# Nanobody design against a CENPB-type helix-turn-helix domain

The site on this target, the HTH CENPB-type domain-containing protein from Haemonchus placei, posed a mixed chemical problem. A binder had to cover nonpolar side chains from helices and a loop, while also accommodating exposed backbone and an acidic, glycine-rich end of the chain. All structures and binding changes described here came from computation, not from laboratory measurement.

Target sequence: MRVLNFKRLSALLREKVMEATEQGLTLSYAIVRHMAVRLNREHRLNEDFRASKSWIAKFVLECGGD

Starting nanobody (VHH): QVQLVESGGGLVQAGGSLRLSCAASGSITRFYSIGWYRQAPGKQREVVATSFNDGRIKYADSVKGRFTISRDNDKNTVDLQMNNLKPEDTADYYCRALELLPGKGFKIYWGQGTQVTVSS

Residues are numbered sequentially along each chain, not by an antibody scheme. In the starting model, the nanobody's CDR3 covered the nonpolar surface, CDR1 and CDR2 met the target's G64–D66 tail, and the framework touched target M18. Each trial placed a mutation in the incumbent, the best nanobody up to that point.

## Trial 1: S33R

Binder S33, in CDR1, hydrogen-bonded to the backbone of target G64. After S33R, the predicted affinity was far lower.

The arginine packed against G64 and bonded to the backbone of target L61 instead. Binder Y37 gained contacts with the tail, but Y32 lost target D66 and F52 lost target G65. The long side chain probably disturbed how the tail sat against the nanobody.

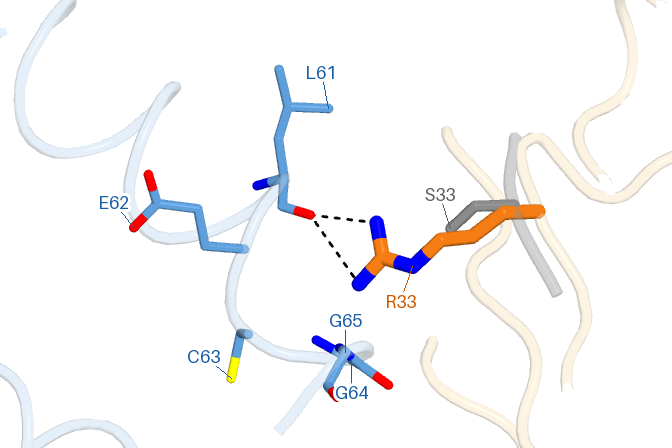
S33R near target L61 and E62–G65, with the old side chain in gray, the new one in orange and target residues in blue. Each close-up shows one of several predicted models, with close polar atoms joined by dashes; the discussion ignores those that don't recur across predictions.

## Trial 2: F106Y

Binder F106, in CDR3, lay against target V17, L27, Y29, V32 and V60, and formed a backbone-to-backbone hydrogen bond with L27. What F106Y did to predicted binding was reduce it sharply.

The variant could not be placed on the target with confidence, so its contacts could not be read. Plausibly, the added hydroxyl found neither room nor a partner in these largely nonpolar surroundings.

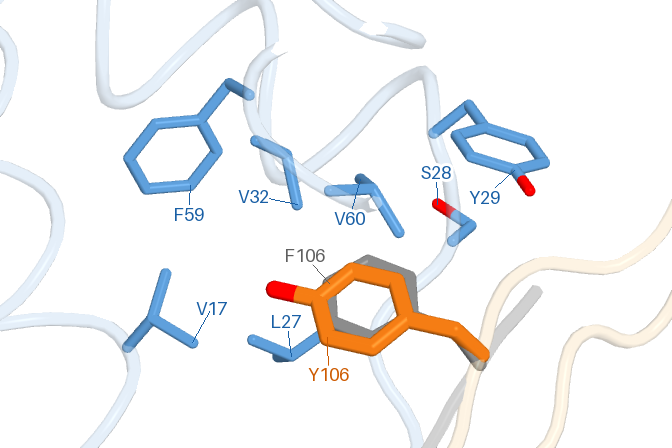
F106Y with target V17, L27, S28, Y29, V32, F59 and V60.

## Trial 3: L98V

Binder L98, also in CDR3, rested on target V60, L61 and G64. L98V was flagged for a large predicted loss of affinity.

Valine touched only G64. New contacts elsewhere, including binder Y37 on target M18 and R45 on target E22, did not compensate. The shorter side chain apparently could not reach the nonpolar face of the helix.

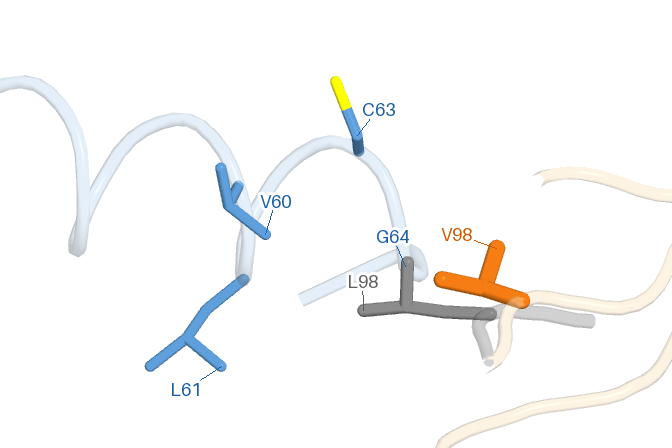
L98V with target V60, L61, C63 and G64.

## Trial 4: F106W

This mutation put tryptophan in place of the binder's phenylalanine amid target V17, L27, Y29, V32 and V60. In the incumbent, F106W seemed strongly unfavorable to modelled binding.

No reliable pose emerged. Tryptophan is aromatic and hydrophobic too, so its greater bulk may have been the obstacle.

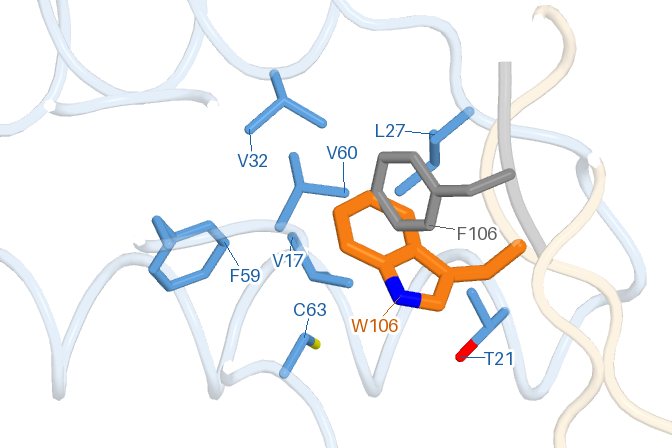
F106W with target V17, T21, L27, V32, F59, V60 and C63.

## Trial 5: R96H

Binder R96, in CDR3, hydrogen-bonded to the backbone of target C63. The R96H variant outperformed the incumbent in predicted binding and replaced it.

Histidine gave up that bond and packed on target G64. Framework residues Y37 and V47 gained contact with target M18 and G65, respectively, while binder K58 lost its salt bridge to target D66. A compact ring may have let the tail settle closer to the framework, outweighing the lost polar contacts.

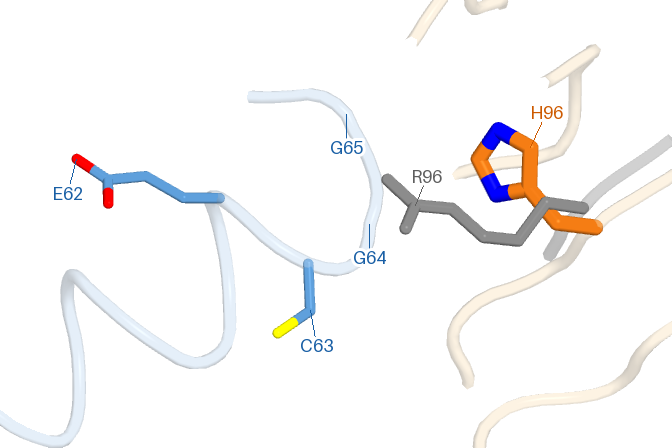
R96H with target E62, C63, G64 and G65.

## Trial 6: S33H

With H96 in place, binder S33 still bonded to the backbone of target G64. Owing to S33H, the complex was predicted to weaken greatly.

The histidine packed on G64 and bonded to the backbone of target C63. Binder T50 and I108 gained contacts there too, but H96 and L98 both lost their packing on G64. The new ring seemed to compete with its neighbors for the same small surface.

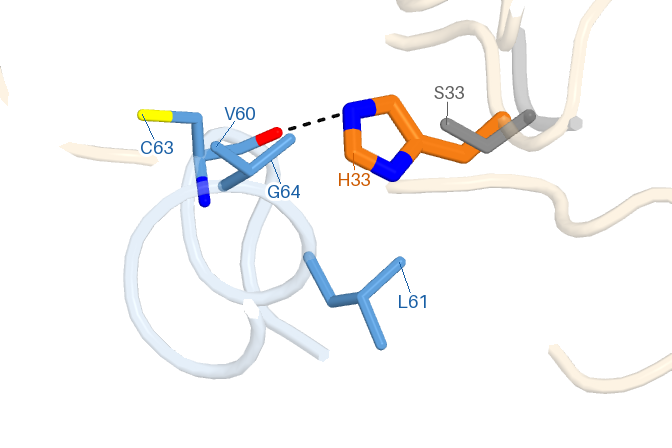
S33H with target V60, L61, C63 and G64.

## Trial 7: K104Q

Binder K104, in CDR3, only grazed target T26, L27 and S28. After K104Q, the predicted affinity was higher, and this variant became the incumbent.

Glutamine packed on target Y29 and formed a backbone-to-backbone hydrogen bond with it. Binder F106 also gained target S28, and W110 gained target T21. Because the new bond involved only main-chain atoms, the neutral side chain probably helped by letting CDR3 lie closer to the target.

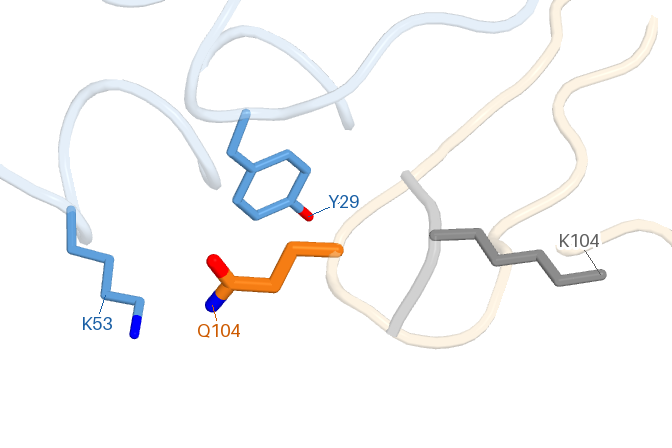
K104Q with target Y29 and K53, the old binder superimposed on the new pose.

## Trial 8: F106L

Binder F106 now touched target S28 along with V17, L27, Y29, V32 and V60. The computed effect of F106L was to reduce binding severely.

The pose became uncertain. Leucine preserved the nonpolar character, but may have filled too little of the space that the flat ring had occupied.

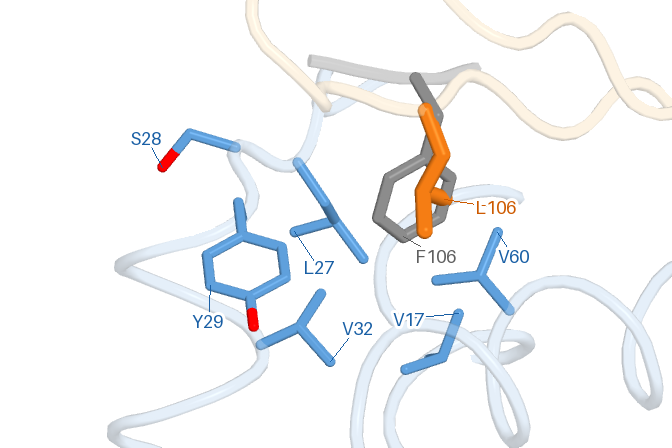
F106L with target V17, L27, S28, Y29, V32 and V60.

## Trial 9: R56Y

Binder R56, in CDR2, formed a salt bridge with target D66. R56Y raised a flag for a steep drop in predicted affinity.

Tyrosine made no stable contact with the target. Binder T50 gained a bond to the backbone of target G65, but Y32 lost its packing on D66, L100 left target L61, and Q104 lost its bond to target Y29. Removing the charge likely loosened the tail, with effects reaching CDR3.

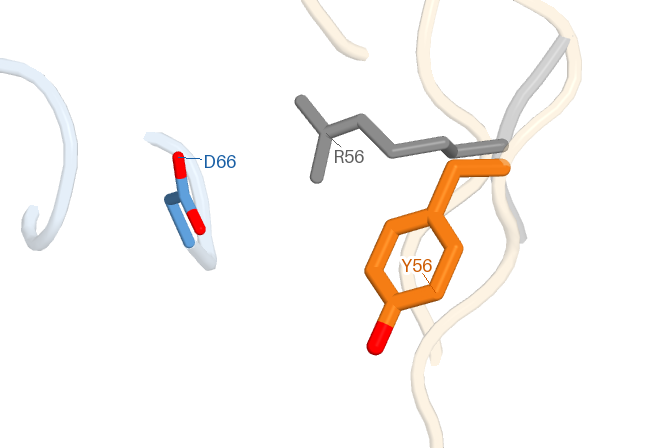
R56Y with target D66.

## Trial 10: F106M

Methionine offered a flexible, nonpolar substitute for the binder's ring between target V17, L27, V32 and V60. F106M appeared highly unfavorable to predicted binding.

The model gave no trustworthy placement. A slender chain presumably could not reproduce the broad packing surface of phenylalanine.

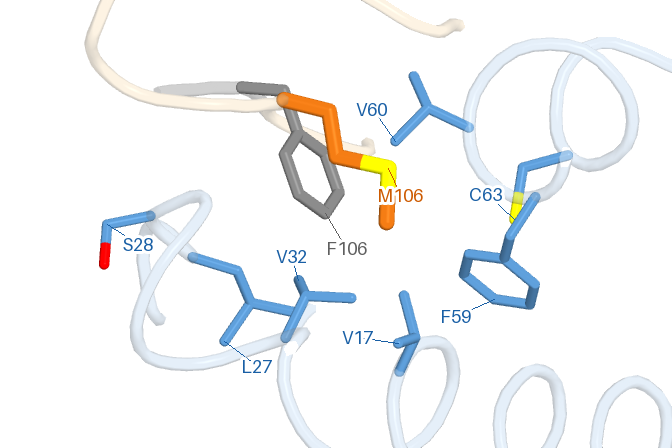
F106M with target V17, L27, S28, V32, F59, V60 and C63.

## Trial 11: S33N

This mutation exchanged the binder's serine, bonded to the backbone of target G64, for a modestly larger polar residue. S33N fell far short of the incumbent in predicted binding.

Asparagine kept the bond, and binder R45 gained target E22. However, binder F52, Q104 and F106 lost packing on target G65, Y29 and S28, respectively. The local contacts did not explain so large a loss, though the results with arginine, histidine and asparagine together suggested little room beyond serine.

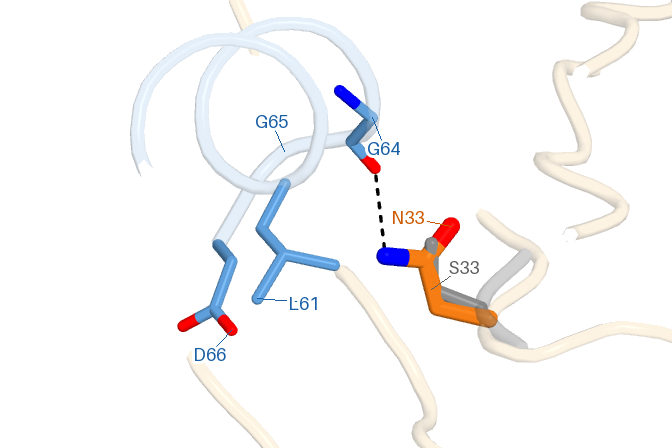
S33N with target L61, G64, G65 and D66.

## Trial 12: F106T

Here the binder's ring, which spanned target V17 to V60 across the L27–Y29 segment, became a short, branched side chain with a hydroxyl. With F106T, the modelled complex weakened drastically.

No dependable pose was found. Threonine probably left much of the nonpolar surface uncovered.

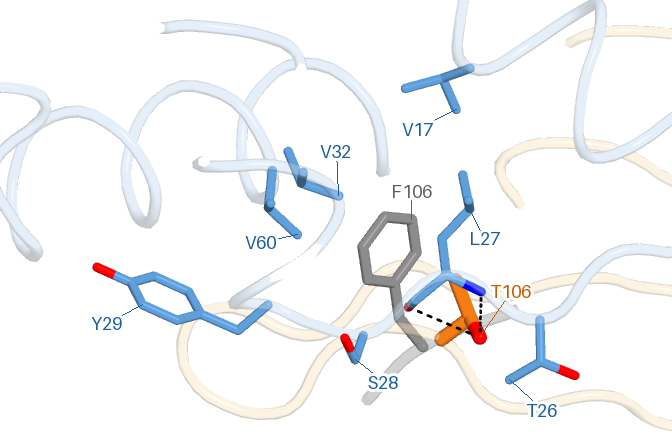
F106T with target V17, T26, L27, S28, Y29, V32 and V60.

## Trial 13: R56H

Histidine replaced the binder's arginine that paired with target D66. After R56H, the predicted affinity was lower.

Histidine had no lasting target contact. Binder K107 gained target G24, but Q104 lost both its bond and its packing with target Y29, and F106 lost target S28. The penalty was smaller than with tyrosine, but the likely cause was shared: neither residue offered arginine's reach and dependable positive charge.

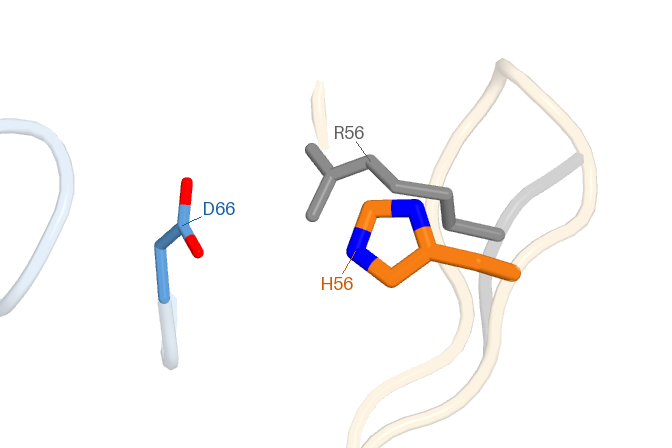
R56H with target D66.

## Trial 14: F106N

This mutation put a small amide where binder F106 met target V17, L27, S28, Y29, V32 and V60. F106N was computed to reduce binding heavily.

The variant's position on the target was unresolved. A polar amide would be expected to shed water at a cost here while returning little packing.

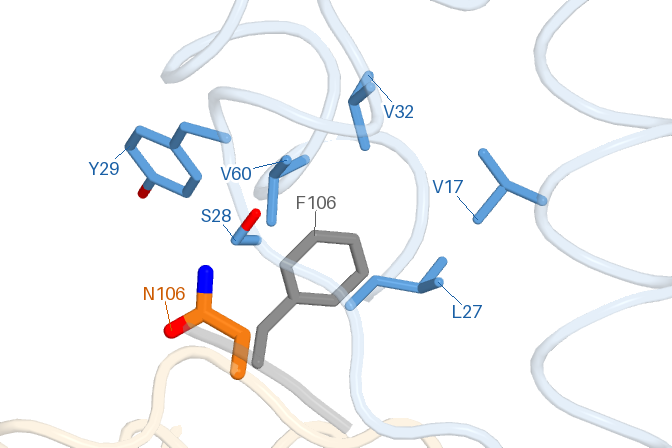
F106N with target V17, L27, S28, Y29, V32 and V60, the variant superimposed on the earlier design's pose.

## Trial 15: G105Y

Binder G105, in CDR3, made only glancing contact with target L27 and S28. G105Y was flagged for a predicted affinity gain and was carried forward.

Tyrosine packed on target T26 and S28, while binder F106 gave up S28. In the framework, Q44 gained a hydrogen bond to target E15. The ring probably covered loop surface that glycine had left open, and replacing glycine may also have stiffened CDR3.

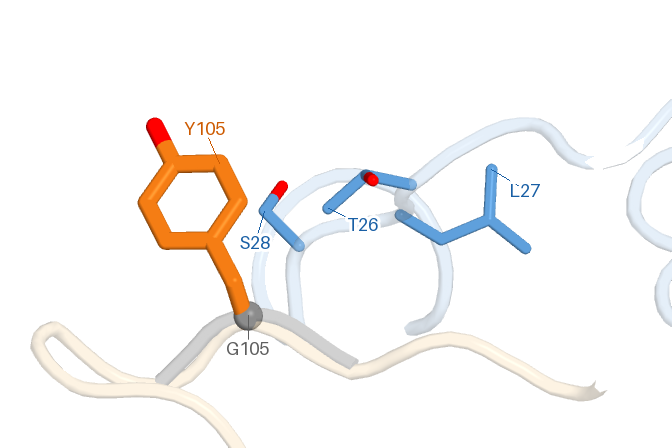
G105Y with target T26, L27 and S28.

## Trial 16: F106L

Now next to Y105, binder F106 packed on target V17, L27, Y29, V32 and V60 and retained its backbone bond to L27. In this background, F106L seemed unfavorable to predicted binding, and the incumbent stood.

This time leucine held a pose, keeping the backbone bond and packing on L27, Y29 and V60. It missed V17 and V32, and binder W110 lost target T21. The loss was milder than in trial 8, which suggested that Y105 helped hold the loop in place, although leucine still underfilled the site.

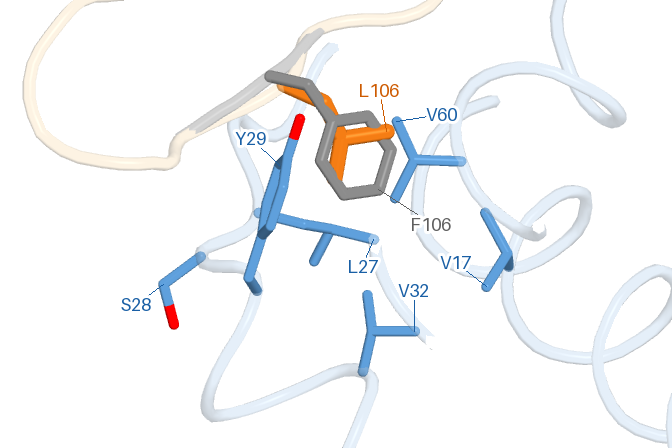
F106L with target V17, L27, S28, Y29, V32 and V60.

## The resulting design

The best design combined R96H, K104Q and G105Y. Its predicted binding was far better than that of the starting nanobody, and its interface was modelled with confidence.

Final sequence: QVQLVESGGGLVQAGGSLRLSCAASGSITRFYSIGWYRQAPGKQREVVATSFNDGRIKYADSVKGRFTISRDNDKNTVDLQMNNLKPEDTADYYCHALELLPGQYFKIYWGQGTQVTVSS

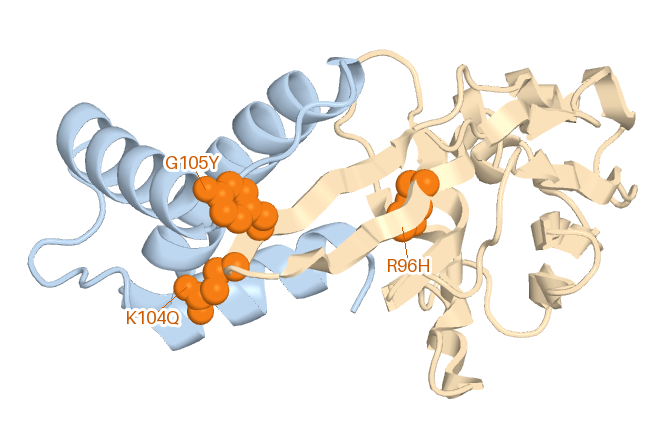
The final complex, with the target in pale blue, the binder in pale orange and side chains that differ from the start as orange spheres.

## What this target wants from a binder

The predictions favored phenylalanine at binder position 106, against target V17, L27, Y29, V32 and V60. Every larger, smaller or more polar replacement tried did worse. Beside it, they favored glutamine over lysine at 104, with a backbone bond to target Y29, and tyrosine over glycine at 105, covering target T26 and S28. At 98, leucine reached target V60 and L61 where valine did not.

At the target's tail, the predictions favored a small serine at binder position 33, histidine over arginine at 96, and arginine at 56 to pair with target D66. D66 ends the sequence modelled, so its surroundings could differ if the natural chain continues. Binder Y32 and F52 also held the tail, and framework Y37, Q44, R45 and W110 met the target helix bearing E15, M18, T21 and E22, but none of these binder positions was varied.

The changes to avoid, according to the predictions, were added bulk at 33, a shorter side chain at 98, loss of the charge at 56 and replacement of the ring at 106. New contacts alone were a poor guide, since several variants gained some while giving up others and were predicted to bind much more weakly.